Engineer: The site centres on an isoleucine of (d)CMP kinase, on a helix beside the edge of a strand.

The target is: MNILIDGVDASGKSTVAHKLSDKLNMLEVRGSSFELADCTNEELYKHFTKVANLDNAIIQRGIYSNRTYATLYQDYAILSHEQRTTIEDKFKDNTVVIYLTAPEETIINRLEERGDDYVTTDKVSSILGLYKTVMTDAISNSVAVLTYDTSKLSSDEIVEDIIKVIQEPEEHLSDE

The starting minibinder is: SRQRQLNWQAMYLYLLRRIRKLEAAGDEDDAEELAELKRQLQIVKDIYIREFGREAFERFVAQ

The two are predicted to dock like this:
Amino acid sequence: MNILIDGVDASGKSTVAHKLSDKLNMLEVRGSSFELADCTNEELYKHFTKVANLDNAIIQRGIYSNRTYATLYQDYAILSHEQRTTIEDKFKDNTVVIYLTAPEETIINRLEERGDDYVTTDKVSSILGLYKTVMTDAISNSVAVLTYDTSKLSSDEIVEDIIKVIQEPEEHLSDE
Amino acid sequence: SRQRQLNWQAMYLYLLRRIRKLEAAGDEDDAEELAELKRQLQIVKDIYIREFGREAFERFVAQ
Repeated sequence: MNILIDGVDASGKSTVAHKLSDKLNMLEVRGSSFELADCTNEELYKHFTKVANLDNAIIQRGIYSNRTYATLYQDYAILSHEQRTTIEDKFKDNTVVIYLTAPEETIINRLEERGDDYVTTDKVSSILGLYKTVMTDAISNSVAVLTYDTSKLSSDEIVEDIIKVIQEPEEHLSDE
Repeated sequence: SRQRQLNWQAMYLYLLRRIRKLEAAGDEDDAEELAELKRQLQIVKDIYIREFGREAFERFVAQ
């Protein structure tokens, strides 16, 4: 099983990913980045297919990050609907998605403190709106998505809840 | 397919726990979030029944 952690920059993905990796003994992988914006469609699809075929991985950013930014920016490499659906079909069997978010003001303040070169603060509202749409579509396509607001819960609380949620169904079915 | 069912159960239990926590807190500022979580819970239930059958869903929630 894999865990895909996705969300806007400064939402807390790296902190949650590192803590989960330590507690679950899973491999951390960067699944997507802004460097993929210049890929051909074939290169992009091959990349996300390889990522979806991982096992025991905590993946930071994936097809949901790609769809969000490729919708927002011109000349950004994008998957077709069919390619994205094929990747999501693998996720139904092997992945739990963690969507990390926070209020716009919280994200803006964190970005200003960090000096992020890839995301301007004037786009944060659009990015949050696109992520909400993208993640709602994922749920409608039978992908398990757990959402956390990192302004309301600490990274430790989020990590402990993720572990509990993932293990709880096995406790209900352990006698099979 | 078994892992698919476990992942969907995980999501259902997650939503149910969050709803219970917000209902117990009784904070009026949570009303919109609570309504959205309840809508998502219904979507997840409907998909569970479509993919795995009503009998499987009923056994799951009875546990």

Analyst: That residue is the target's I139, and the strand runs from V145 to Y148. All structures and binding effects here are computed, not measured.

Engineer: The first trial is W8Q. The binder's W8 lies against the target's S142, V143 and A144. What happens?

Analyst: Predicted affinity rises sharply, making this the working design. Q8 hydrogen-bonds to the S142 backbone, and the binder's Q40 and I43 reach I139. A slimmer, polar side chain probably lets the binder settle closer.

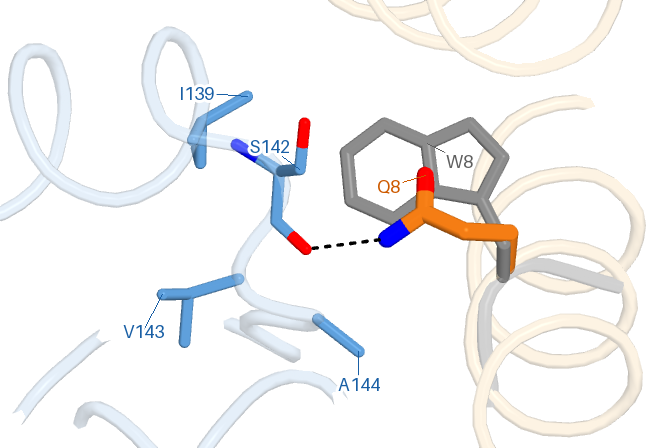
W8Q near target I139 and S142 to A144, with the old side chain gray, the new one orange and target residues blue. Only one of the repeated predictions is pictured each time, with dashes for its possible hydrogen bonds; the text counts only contacts that most of the models share.

Engineer: What about L13F/I43L? L13 touches the target's E168, and I43 its I139.

Analyst: Predicted affinity is about the same, so neither is kept. L43 still meets I139, suggesting either isomer fits, while F13 finds no lasting partner.

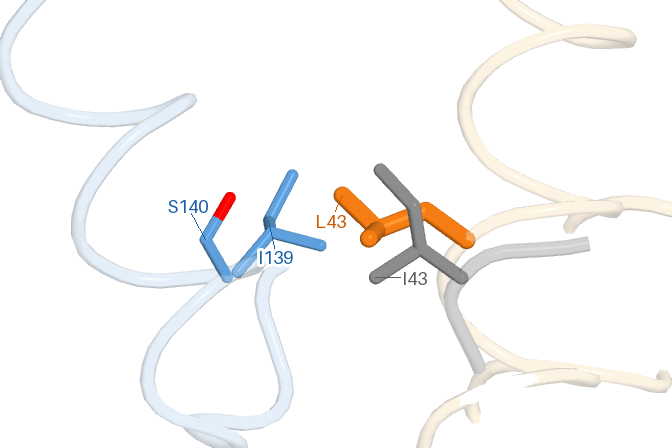
I43L beside target I139 and S140.

Engineer: And M11R/Q40F? M11 rests on the target's I139 and A144 to L146, and Q40 on I139.

Analyst: The pair is strongly disfavored by the calculation, and no reliable binding arrangement emerges. Burying a charge or adding a bulky ring could each be responsible.

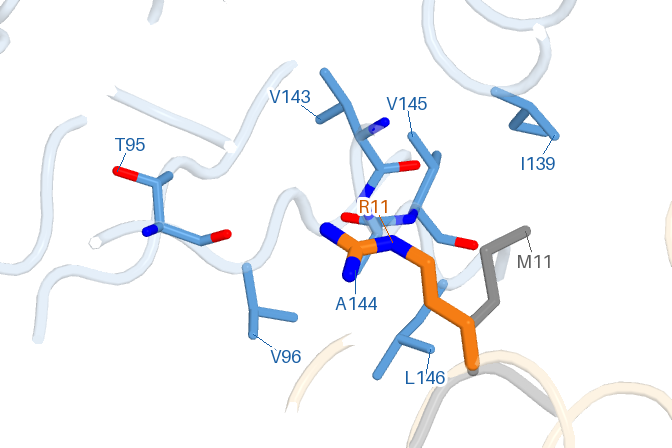
M11R laid onto the earlier pose, near target I139 and V143 to L146.

Engineer: Next is R4Q/A10S/L13F. R4 forms a salt bridge with target D93, A10 touches V165 and P169, and L13 touches E168.

Analyst: It underperforms badly in silico. The binder docks differently, with Q4 bonding to the backbone of target A70, Y73 and D75, and S10 to R67. L13F was tolerated earlier, so suspicion falls on losing the salt bridge or putting a hydroxyl against a nonpolar patch.

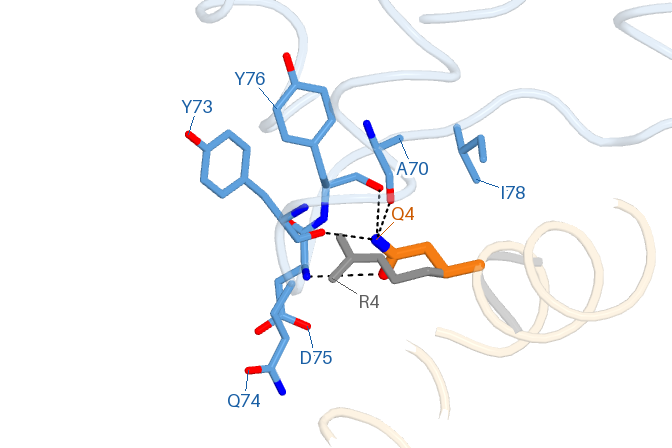
R4Q with the old binder laid onto the new pose, near target A70, Y73 and D75.

Engineer: How does R2I/Q9L do? R2 grazes the target's L173, and Q9 leans on P169.

Analyst: Predicted affinity falls. Both new residues keep much the same contacts, which leaves the drop unexplained.

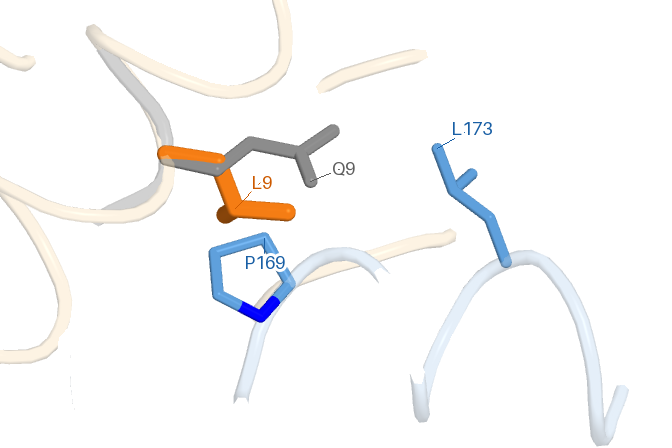
Q9L near target P169 and L173.

Engineer: What of M11N alone, replacing the methionine over I139 and the strand?

Analyst: The calculation heavily disfavors it and yields no trustworthy placement. In this design, a short amide apparently cannot make up for the lost hydrophobic packing.

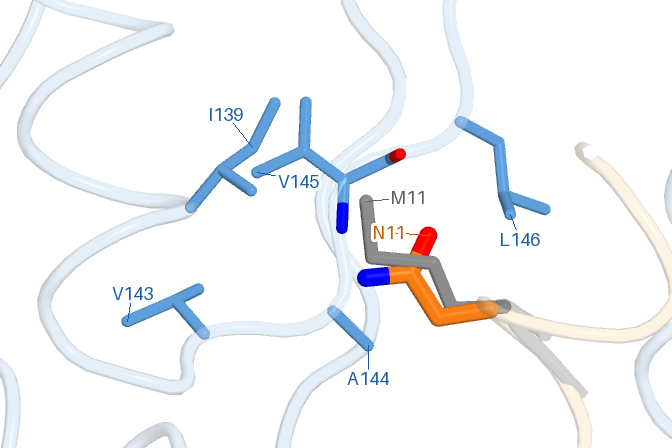
M11N near target I139 and V143 to L146.

Engineer: And Q8E, at the glutamine bonded to the target's S142 backbone?

Analyst: Predicted affinity drops steeply. E8 only brushes S142 and V143, and the hydrogen bond is gone. Glutamate has nearly glutamine's shape but cannot donate to a backbone carbonyl, which likely explains the loss.

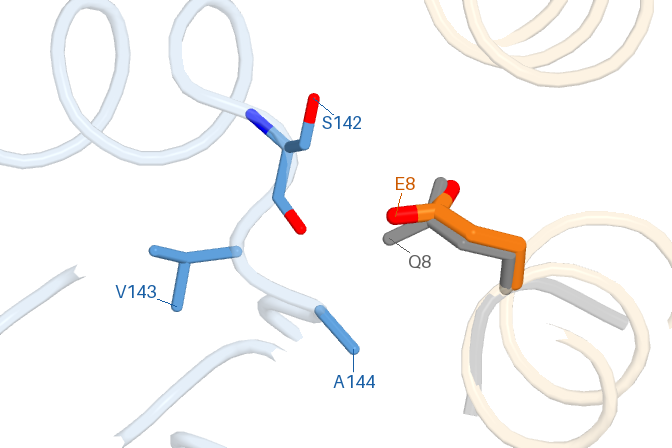
Q8E beside target S142, V143 and A144.

Engineer: Now R2A/Y14H. R2 skims target L173, while Y14 touches L146, Y148 and V165 and bonds to the T147 backbone.

Analyst: This outperforms the working design in silico and replaces it. A2 has no steady partner. H14 keeps the backbone bond and lies along L146 to Y148, while the binder's A10 reaches I166 and L13 reaches V165. The smaller ring may fit the strand better, though neither substitution is isolated.

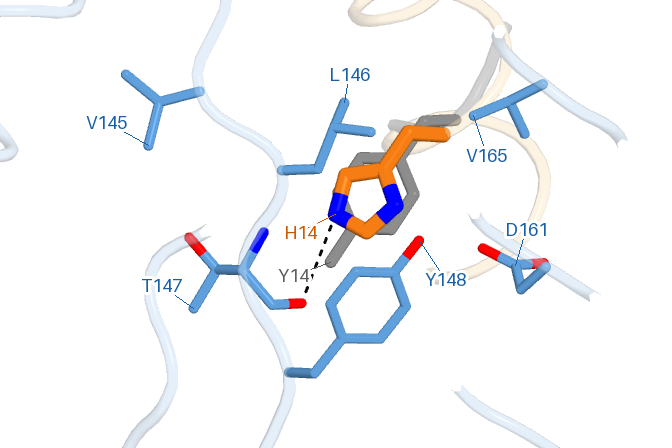
Y14H near target L146, T147, Y148 and V165.

Engineer: What about Q3N/H14Y/R17Y? Q3 touches target M1 and D93, H14 holds the strand, and R17 pairs with D161 and E176.

Analyst: It is strongly disfavored by the calculation. The binder shifts, and none of the new residues holds a contact. Tyrosine at 14 sat on the strand before, so the lost salt bridges or shortened residue 3 may matter more.

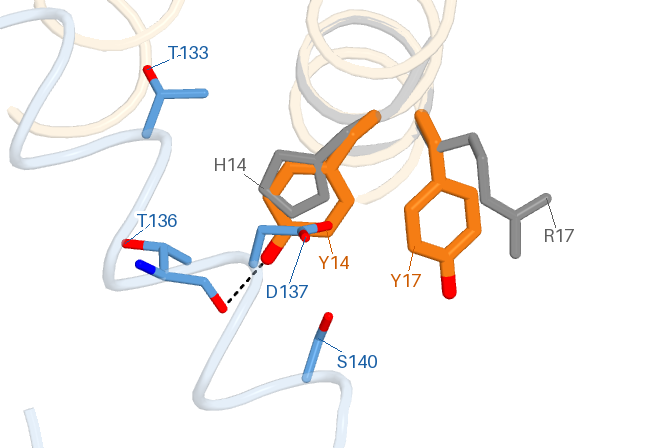
H14Y/R17Y with the old binder laid onto the new pose, near target T133, T136, D137 and S140.

Engineer: Then L6F/R20T/I47V. L6 grazes target P169, R20 bonds to the L173 backbone and touches E176, and I47 meets S142.

Analyst: The variant underperforms in silico. F6 spreads over I166, E168 and P169, and V47 touches S140 and S142, but T20 loses contact. The binder's N7 also loses its bond to the T95 backbone, and Q3 lets go. Those losses may outweigh the added packing.

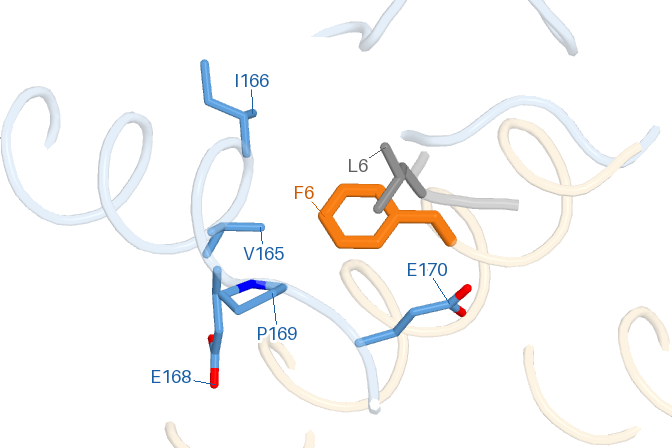
L6F near target I166, E168 and P169.

Engineer: How about M11N/I43M/E51D? M11 covers target I139, A144 and V145, I43 just reaches I139, and E51 bonds to S142.

Analyst: Predicted affinity rises, and this becomes the working design. N11 touches I139 and hydrogen-bonds to the V143 and V145 backbone. M43 covers T136, I139 and S140, while D51 only brushes S142. The binder's N7 gains bonds to the K92 and S142 backbone, although R4 loses its salt bridge.

Engineer: Why does M11N fare differently here?

Analyst: Perhaps M43 supplies the hydrophobic cover that M11 gave, freeing asparagine to pair with the strand edge. But E51D and the earlier R2A/Y14H are also present, so the credit cannot be assigned.

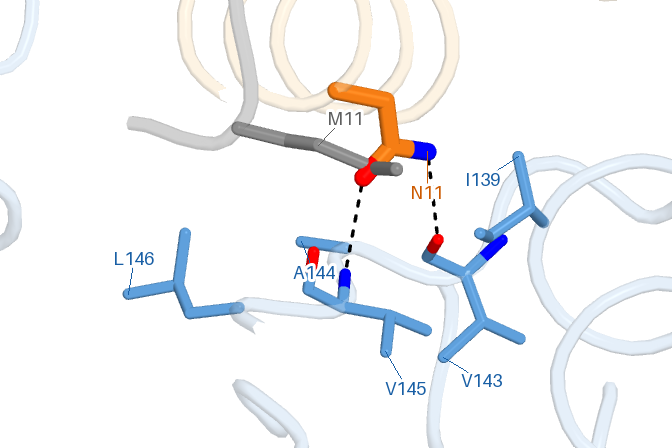
M11N near target I139, V143 and V145.

Engineer: Next comes Q3L/E33R/V61A. Q3 touches target D93, E33 pairs with K152, and V61 has no steady partner.

Analyst: Predicted affinity falls a long way. L3 stays on D93, and A61 grazes L173. R33 pairs with D149 but sits near the like-charged K152. The binder shifts and N7 loses its bonds to K92 and S142, possibly because of the charge reversal.

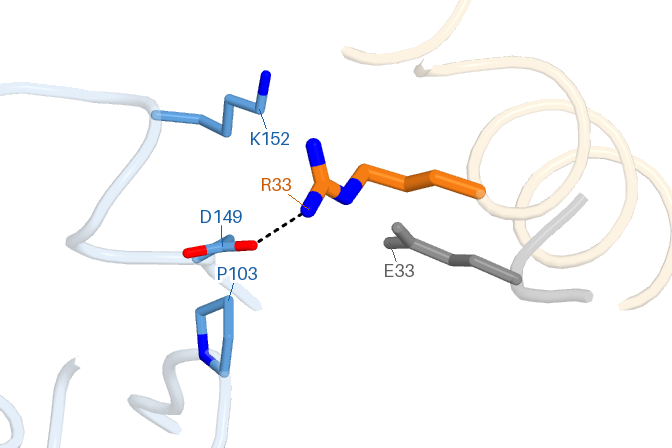
E33R near target D149 and K152.

Engineer: And Q8K/L13V? Q8 now bonds to target S142 and the I139 backbone, and L13 rests on L173.

Analyst: The calculation disfavors the pair by a wide margin. V13 touches P169, H172 and L173, but K8 merely brushes S142. Together with Q8E, this suggests the spot suits a neutral amide, which both donates and accepts hydrogen bonds.

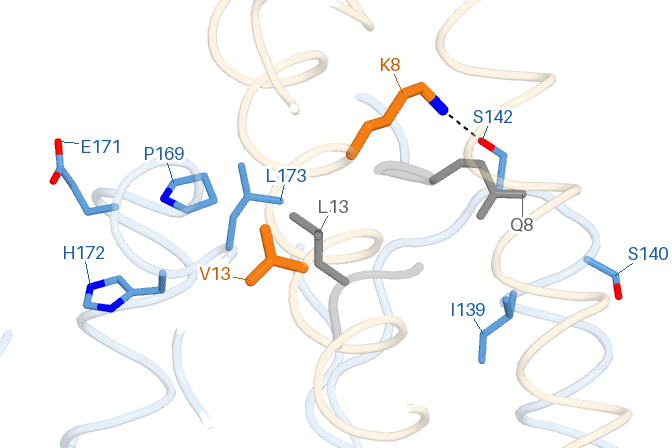
Q8K/L13V near target I139, S142, P169, H172 and L173.

Engineer: What does R17E do? R17 now only skims target V165.

Analyst: Predicted affinity is essentially unchanged, and R17 stays. E17 makes no lasting contact. With the earlier salt bridges already gone, this position probably has little to lose.

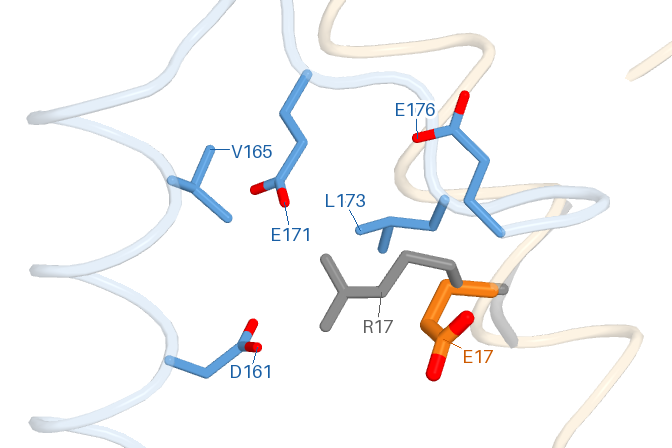
R17E near target D161, V165 and E176.

Engineer: And L13Q/Q63M? L13 lies against target L173, which Q63 only grazes.

Analyst: The pair performs about equally in silico and is not kept. Neither new residue engages the target, so these contacts with its tail seem dispensable.

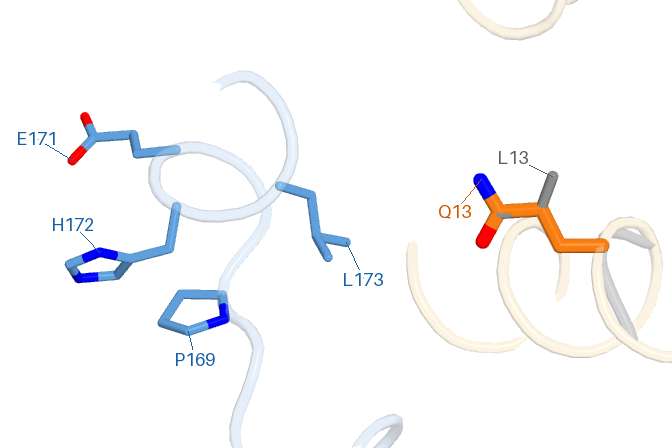
L13Q near target P169, H172 and L173.

Engineer: What about N7T/L13N/V61G? N7 bonds to the target's K92 and S142 backbone, L13 touches L173, and V61 has no steady partner.

Analyst: It underperforms severely in silico. T7 only skims V96 and A144, N13 grazes P169, and G61 stays unengaged. The binder shifts and Q8 loses its hydrogen bonds. Threonine is probably too short to bridge as asparagine does, though glycine may also weaken its own helix.

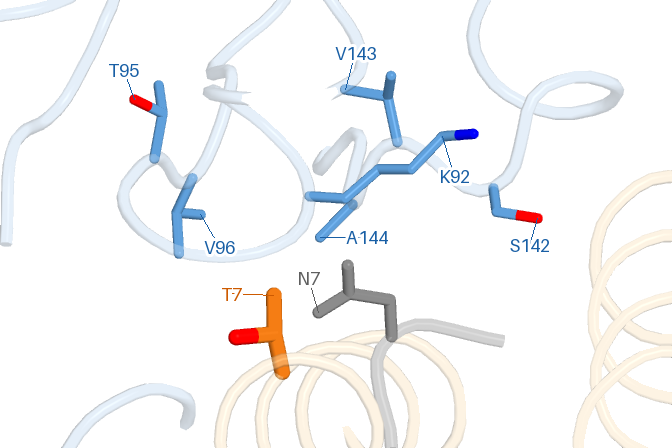
N7T near target K92, V96, S142 and A144.

Engineer: Which design is best overall?

Analyst: The one carrying R2A/W8Q/M11N/Y14H/I43M/E51D. It far outperforms the start in silico, with a confidently predicted interface.

Its sequence is: SAQRQLNQQANYLHLLRRIRKLEAAGDEDDAEELAELKRQLQMVKDIYIRDFGREAFERFVAQ

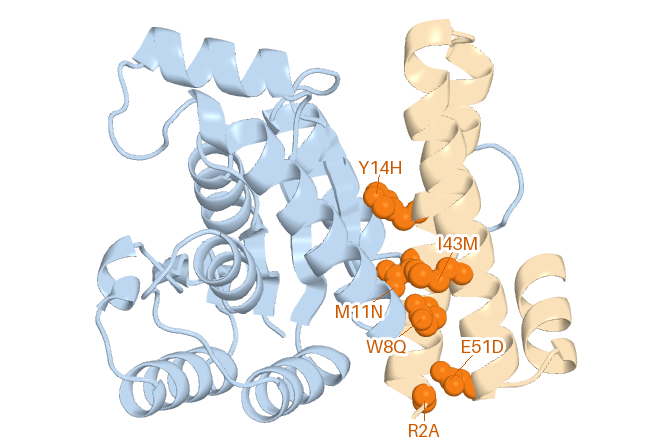
The final complex, with the target pale blue, the binder pale orange and side chains that differ from the start as orange spheres.

Engineer: So what does this target want from a binder?

Analyst: The predictions favor neutral hydrogen-bonding side chains along one face of the binder's first helix, matched to exposed target backbone. N7 bridges K92 and S142, Q8 holds I139 and S142, N11 pairs with V143 and V145, and H14 bonds to T147. They also favor hydrophobic cover for I139, supplied by M43 in the only setting where N11 helps. The binder's acidic D30 and E33 complement target K152, while positions 13, 17 and 63 appear tolerant.

The calculations argue against tryptophan or a charge at 8, and against removing M11 with nothing else covering I139. On evidence from combined substitutions only, they also discourage threonine at 7 and arginine at 11 or 33.